# Mutating a nanobody against a Thermus VapC ribonuclease

Target, a VapC toxin family PIN domain ribonuclease from Thermus: MTALDTGFFLRLLEGHEGAKAKWQALVEGEEGLVSGLSLVELLRLGLKGALARQDAELLLKAIPAVCRVVWPDWGIGERAARLSHGLHLPLVDALILATALSANPLSCQHGSPSSDPADP

Starting binder, a nanobody (VHH): QVQLQESGGGLVQAGGSLRLSCAASGHTSSLKTMGWFRQAPGKEREFVGAIHLHVGFASYADSVKDRFTISRDNAKNTVYLEMNNLKPEDTAVYYCAAARRSLIGVPSEEDFDYWGQGTQVTVSS

Computed backbone of the complex, before any changes:
């Protein structure tokens, strides 16, 4: 299971070889996780012109077709607040981390953190 | 400054398969999308399918999406159109097209910057 952030998709659009290789692995069946917040970020980048609009629209279609998209619920939100406080993370980063933790069902939801809290 | 060369066309029996190739040369680093159009005698040129060269996301016209597959070879600047279960109505000249931007949905001819010369596909009944 690989958690993918907004920066990964920007590198993919630009043809970065490492990003293309990882994306191909996800297309071929490797499990990928993307927070819905990354979809929001990509859309906002397209709306404000920092990313070409058709590139944003392409990713908004491709990501759900290849990856598991997880939106924060209150359980993820509560965990994110505690992680943000305890690890001094910006809240959005803590929400992305808490979302990744929710996709690891072997972790006990009461007190079991993710295996990679610093995941980019 | 991009040149597109199709190959692989020919005559095939209905129900058969054919694979088209399109090789891009020249200033290919600027390309983001490549795809296929076709034109049957007496008809307008129509979209067949396209693929994003970096993301690998492919889209298809409804008439072909269960039978045709587009793939790419990252190292060769080449895209392929695998056509299966061919029908007489698939008879057409097939054109490769390329664009310097991402294209989604059913793009029009005007969205593509570069065009090949076309390759004939004939499906006999």
């Amino acid at each position: 299971m690989t958690a993918l952030d907004t920066g990964f998709f920007l590198r993919l659009l630009e043809g970065h070889e490492g990003a293309k290789a990882k994306w191909q692995a996800l297309v071929e069946g490797e499990e990928g996780l993307v927070s819905g917040l990354s979809l929001v970020e990509l859309l906002r980048l397209g709306l404000k012109g920092a990313l070409a609009r058709q590139d944003a629209e392409l990713l908004l279609k491709a990501i759900p077709a290849v990856c598991r998209v997880v939106w924060p619920d209150w359980g993820i939100g509560e965990r994110a607040a505690r992680l943000s406080h305890g690890l001094h993370l910006p809240l959005v980063d803590a929400l992305i981390l808490a979302t990744a933790l929710s996709a690891n069902p072997l972790s006990c939801q009461h007190g079991s953190p993710s295996s990679d809290p610093a995941d980019p | 400054q991009v040149q597109l060369q199709e190959s692989g066309g020919g005559l095939v029996q209905a129900g058969g398969s054919l694979r088209l190739s399109c090789a891009a040369s020249g200033h290919t680093s600027s390309l983001k999308t490549m795809g296929w159009f076709r034109q049957a005698p007496g008809k307008e040129r129509e979209f067949v399918g396209a693929i994003h060269l970096h993301v690998g996301f492919a889209s298809y016209a409804d008439s072909v999406k269960d039978r045709f597959t587009i793939s790419r070879d990252n190292a060769k600047n080449t895209v392929y159109l695998e056509m299966n279960n061919l029908k007489p109505e698939d008879t057409a000249v097939y054109y490769c097209a390329a664009a310097r931007r991402s294209l989604i949905g059913v793009p029009s001819e005007e969205d593509f910057d570069y065009w090949g010369q076309g390759t004939q596909v004939t499906v006999s009944s």

The site is mostly helical. Binder CDR2 lies against target Leu12, Gly15, Lys20, Trp23, Leu58, Lys61 and Ala62, while CDR3 meets target Gln54, Asp55, Glu57 and Leu58. Numbering is sequential along each chain, rather than by an antibody scheme. All structures and binding outcomes here are computed, not measured.

## Round 1: L103I + I104F

In binder CDR3, Leu103 grazes target Gln54, and Ile104 rests on target Glu57 and Leu58. Relative to the starting design, L103I + I104F is predicted to bind worse.

The variant has no reliable pose. Changed branching at 103 or an aromatic ring at 104 could be responsible. The starting design remains the running best.

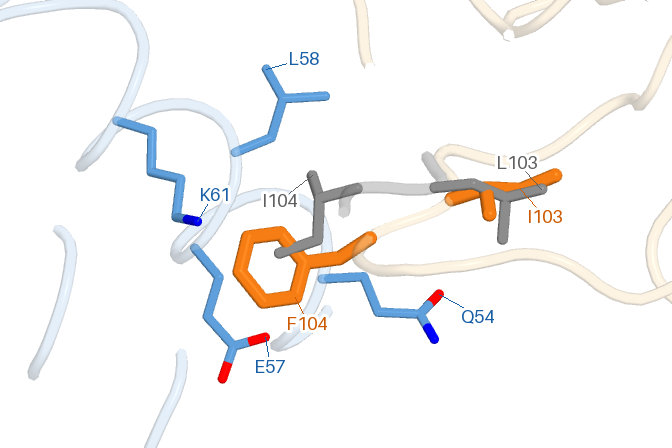
L103I + I104F near target Gln54, Glu57, Leu58 and Lys61, with old side chains gray, new ones orange and target residues blue. These views use one predicted model apiece and draw its polar contacts as dashes; a bond that most other predictions lack is treated as absent in the text.

## Round 2: F57P + L103F

Binder Phe57, in CDR2, covers target Leu58, Lys61 and Ala62, while binder Leu103 brushes target Gln54. With F57P + L103F in place, predicted binding weakens.

No dependable pose emerges. Proline removes a broad ring and constrains the backbone, but its effect cannot be separated from that of L103F. Neither is kept.

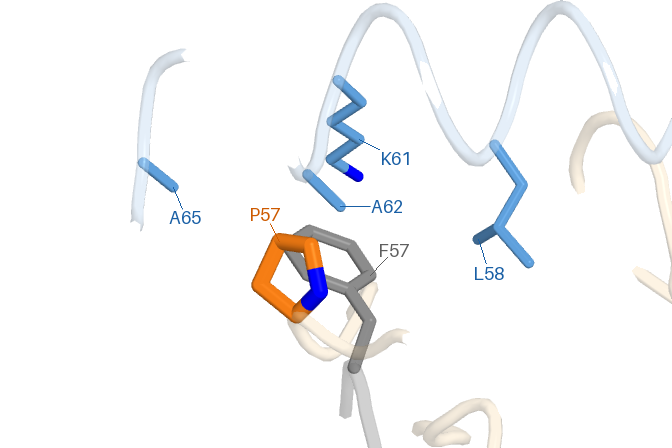
F57P beside target Leu58, Lys61, Ala62 and Ala65.

## Round 3: S102T

Binder Ser102, in CDR3, touches target Gln54 and Asp55 and hydrogen-bonds to the latter. The S102T variant is expected to bind far more tightly than the running best.

Thr102 keeps these contacts and also reaches target Leu58, while the backbone of binder Ile104 gains a hydrogen bond to target Gln54. The added methyl group probably supplies nonpolar contact and steadies the loop without sacrificing the hydroxyl. S102T is carried forward.

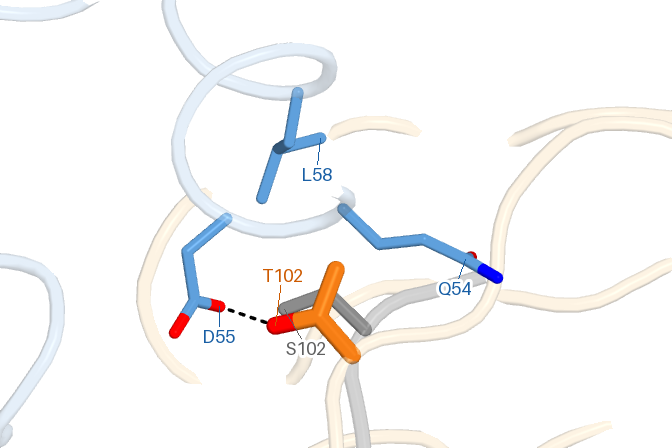
S102T with target Gln54, Asp55 and Leu58.

## Round 4: L103Y + I104R

Binder Leu103 lies at the edge of target Gln54. Binder Ile104 bonds to that residue through its backbone and rests on target Glu57 and Leu58. Per the model, L103Y + I104R severely impairs recognition of the target.

Tyr103 packs against target Gln54, but Arg104 only skims target Ala52. Binder Thr102 loses target Leu58, and binder Phe57 picks up target Ala65 and Val66. The binder appears to shift, though neither mutation can be blamed alone. Both are dropped.

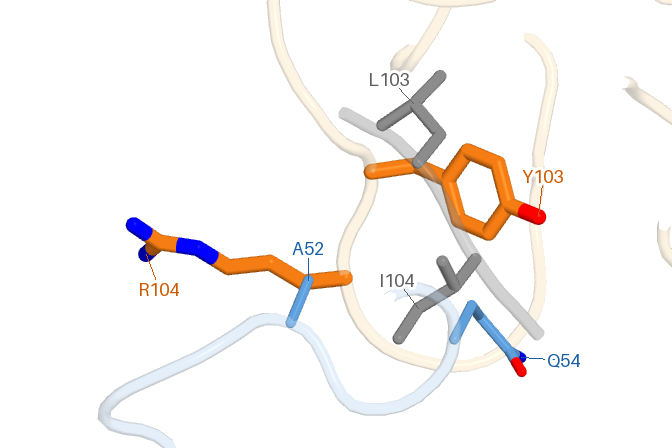
L103Y + I104R near target Ala52 and Gln54, with the old binder overlaid on the new pose.

## Round 5: I104Q

Binder Ile104 contacts target Gln54, Glu57 and Leu58. Relative to the running best, I104Q is predicted to bind worse.

Gln104 retains target Leu58 and hydrogen-bonds to target Lys61, but gives up the other contacts. A salt bridge between binder Lys32 and target Glu14 also disappears. A flexible amide seems a poor substitute for a compact hydrocarbon, and isoleucine stays.

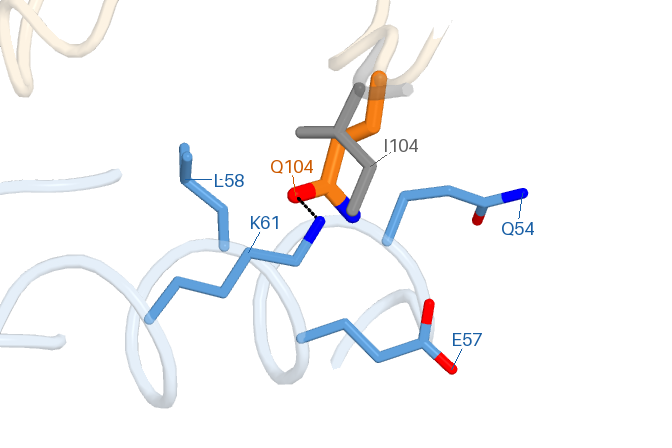
I104Q with target Gln54, Glu57, Leu58 and Lys61.

## Round 6: H54F + F57Y

In CDR2, binder His54 hydrogen-bonds to the target backbone at Leu13 and Gly15 and lies against target Gly15 and Lys20. Binder Phe57 covers target Leu58, Lys61 and Ala62. With H54F + F57Y in place, computed binding improves.

Phe54 forgoes the hydrogen bonds and packs against target Leu13, Gly15 and Lys20, while Tyr57 keeps its predecessor's partners. Binder Lys32 trades its salt bridge for a hydrogen bond to the target Leu13 backbone. Binder Arg72 bonds to target Gln24, and binder Ile104 reaches target Lys61. A more hydrophobic ring at 54 may help, but neither mutation is tested alone. Both are carried forward.

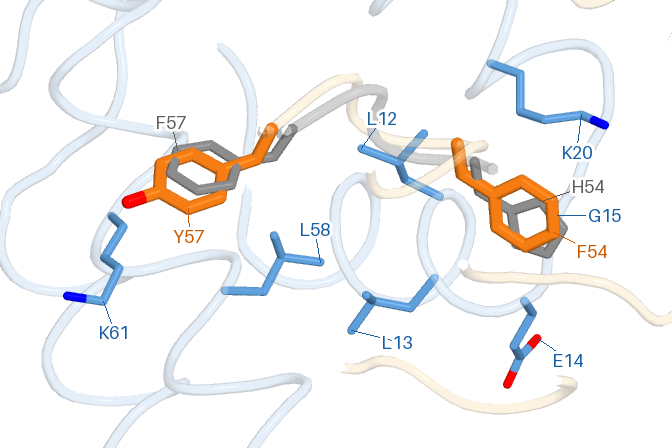
H54F + F57Y with target Leu13, Gly15, Lys20, Leu58 and Lys61.

## Round 7: I104V

Binder Ile104 now spans target Glu57, Leu58 and Lys61, with its backbone bonded to target Gln54. The I104V variant is expected to bind less tightly than the running best.

Val104 touches target Gln54, Glu57 and Leu58 but loses Lys61 and the hydrogen bond. Binder Lys32 also releases target Leu13. One carbon shorter, valine probably covers too little of the helix, and it is not kept.

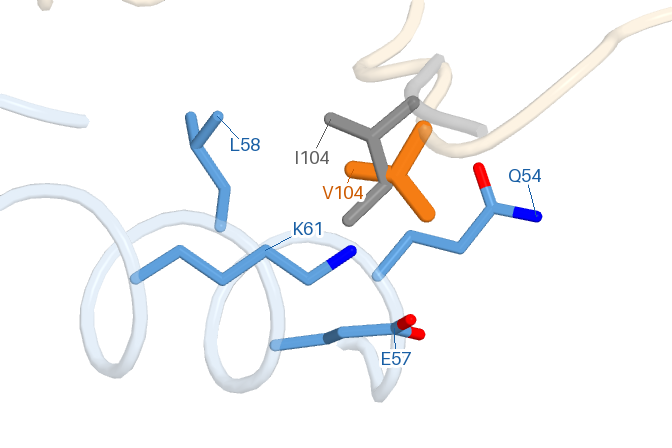
I104V with target Gln54, Glu57, Leu58 and Lys61.

## Round 8: E109P

Binder Glu109, in CDR3, has no persistent contact with the target. Per the model, E109P leaves recognition about the same.

Pro109 is likewise clear of the interface, which probably explains why losing a charge and stiffening the backbone matter little. The running best retains glutamate.

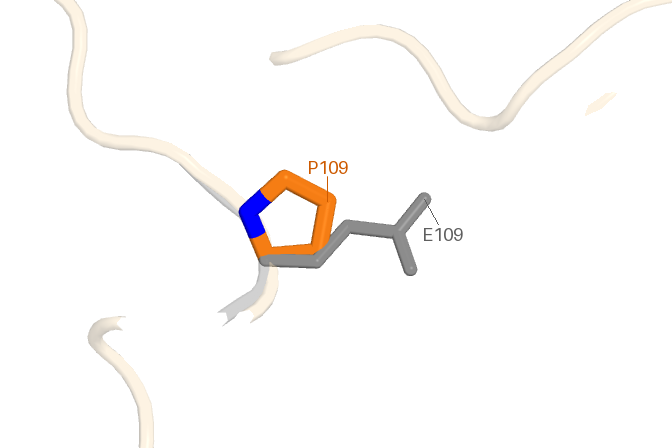
E109P, with no target residue close enough to be drawn.

## Round 9: I104N

Binder Ile104 lies along target Glu57, Leu58 and Lys61 and bonds to target Gln54. Relative to the running best, I104N is predicted to bind worse.

Asn104 sits against target Gln54, hydrogen-bonding to its backbone and to target Glu57, but leaves target Leu58 and Lys61. Binder Lys32 loses its bond to target Leu13. The new polar bonds apparently do not repay the lost nonpolar contact, so isoleucine stays.

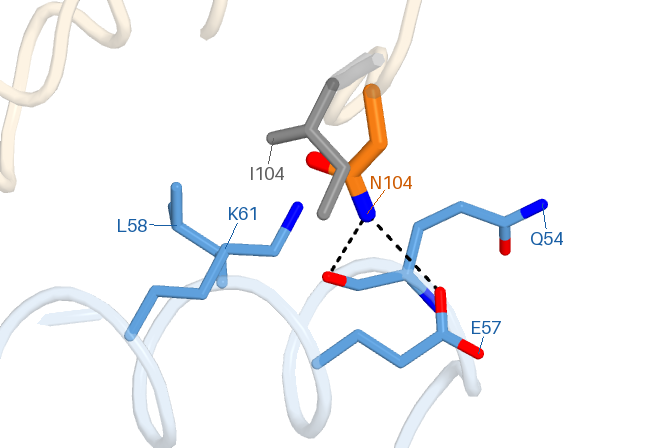
I104N with target Gln54, Glu57, Leu58 and Lys61.

## Round 10: F54G

Binder Phe54 rests on target Leu13, Gly15 and Lys20. With F54G in place, modelled binding is far weaker.

The variant cannot be placed with confidence. Glycine removes the side chain and loosens the backbone, so the result suggests that a ring here helps anchor CDR2. Phenylalanine is retained.

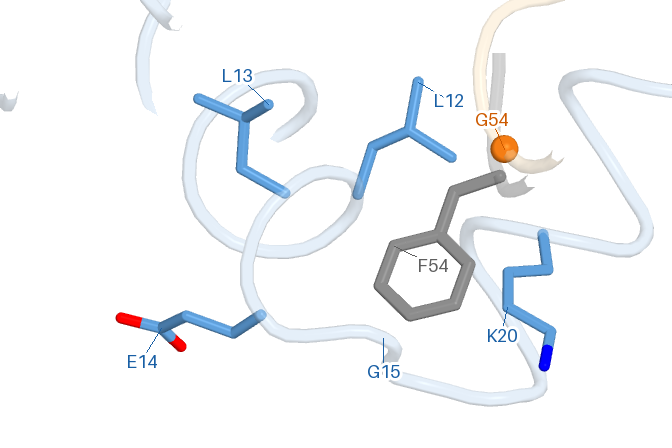
F54G near target Leu13, Gly15 and Lys20.

## Round 11: I104Y

Binder Ile104 bonds to target Gln54 and packs against target Glu57, Leu58 and Lys61. The I104Y variant is expected to bind less tightly than the running best.

Tyr104 touches all of these and hydrogen-bonds to target Glu57, though the backbone bond to Gln54 is gone. The contacts do not readily explain the result, but a large flat ring may fit less well than a branched chain. I104Y is dropped.

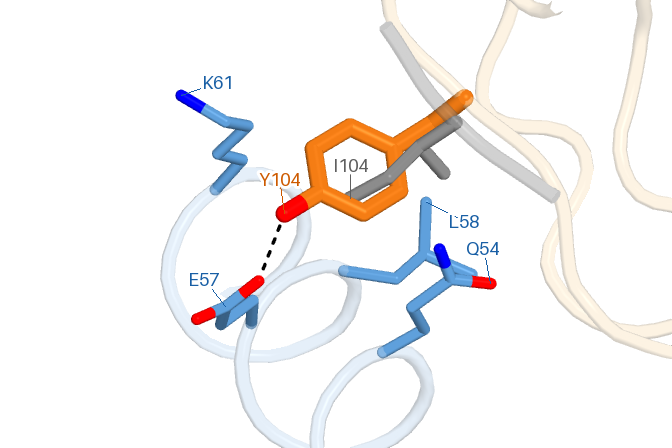
I104Y with target Gln54, Glu57, Leu58 and Lys61.

## Round 12: T102S

Binder Thr102 touches target Gln54, Asp55 and Leu58 and hydrogen-bonds to Asp55. Per the model, reverting it with T102S greatly impairs recognition.

Ser102 keeps only the hydrogen bond, and the backbone of binder Ile104 loses its bond to target Gln54. This mirrors round 3 and again points to the methyl group. Threonine stays.

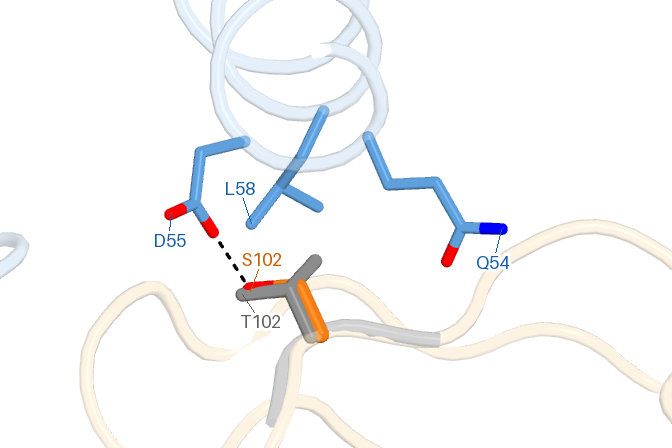
T102S with target Gln54, Asp55 and Leu58.

## Round 13: T102R

Binder Thr102 sits between target Gln54, Asp55 and Leu58. Relative to the running best, T102R is predicted to bind far worse.

No reliable pose is found. Arginine could in principle pair with target Asp55, but is probably too long for a space that suits threonine. It is not kept.

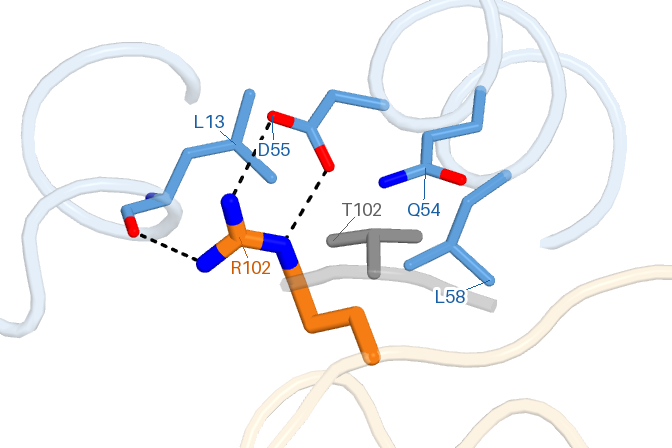
T102R near target Leu13, Gln54, Asp55 and Leu58.

## Round 14: G56L

Binder Gly56, in CDR2, makes no lasting contact with the target. With G56L in place, computed binding improves.

Leu56 packs against target Gln24 and Val27. Binder Val55 exchanges packing on target Trp23 for Leu59, and binder Ile104 settles against target Gln54. The hydrogen bonds from binder Lys32 to target Leu13 and binder Arg72 to target Gln24 are lost. Covering unused, partly nonpolar surface probably outweighs those losses. G56L is carried forward.

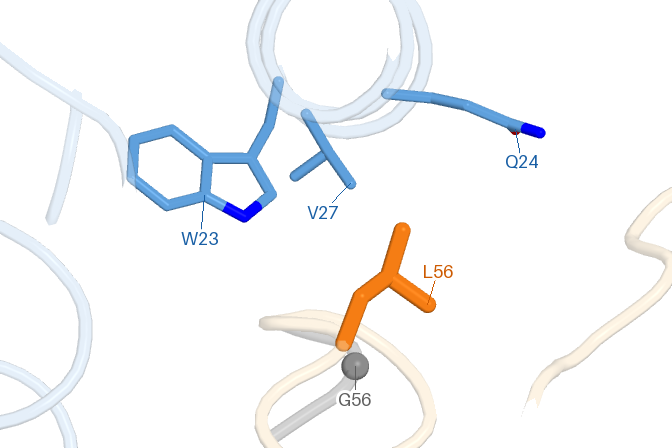
G56L with target Trp23, Gln24 and Val27.

## Round 15: L56F

Binder Leu56 lies on target Gln24 and Val27. The L56F variant is expected to bind less tightly than the running best.

Phe56 touches target Trp23 and Gln24 but not Val27. Binder Val55 regains packing on target Trp23, and binder Ile104 its backbone bond to target Gln54. Contact with Val27, which both glycine and phenylalanine lack, may matter more than these gains. Leucine stays.

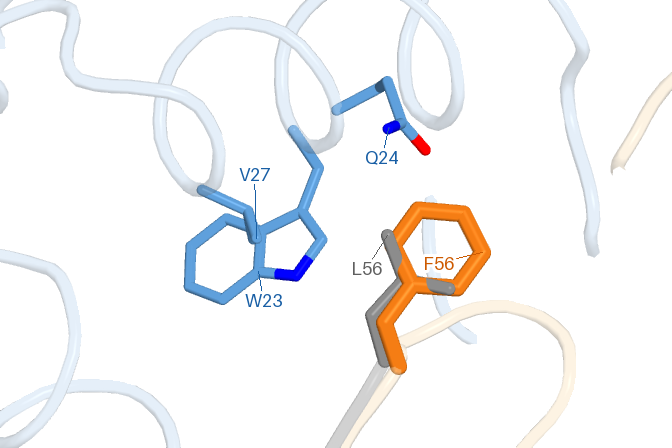
L56F with target Trp23, Gln24 and Val27.

## The resulting design

The best design overall, from round 14, carries H54F + G56L + F57Y + S102T. It has a confidently modelled interface and is predicted to bind far better than the starting nanobody.

Its sequence: QVQLQESGGGLVQAGGSLRLSCAASGHTSSLKTMGWFRQAPGKEREFVGAIHLFVLYASYADSVKDRFTISRDNAKNTVYLEMNNLKPEDTAVYYCAAARRTLIGVPSEEDFDYWGQGTQVTVSS

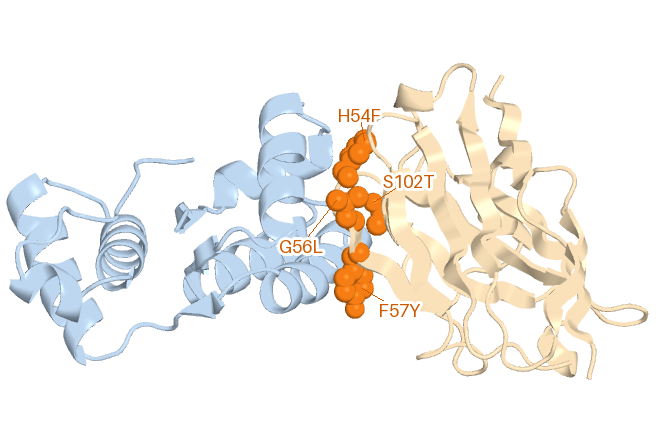
The final complex, with the target pale blue, the binder pale orange and side chains that differ from the start as orange spheres.

## What this target wants from a binder

The predictions favor close, largely nonpolar packing around target Leu58, which binder His52, Val55, Tyr57, Thr102 and Ile104 all touch.

In CDR2, they favor an aromatic ring at 54, over target Leu13 to Gly15 and Lys20, and leucine at 56 to reach target Val27. Binder Tyr57 covers target Lys61 and Ala62, although its advantage over phenylalanine is not established. Binder Val55 bonds through its backbone to target Trp23, and framework Asn74 bonds to target Gln24, but neither is varied.

In CDR3, the predictions favor threonine at 102, which offers a hydroxyl to target Asp55 and a methyl for packing. At 104 they favor isoleucine over shorter, polar or aromatic replacements, even those that form new hydrogen bonds. They argue against serine or arginine at 102, glycine at 54, and either glycine or phenylalanine at 56.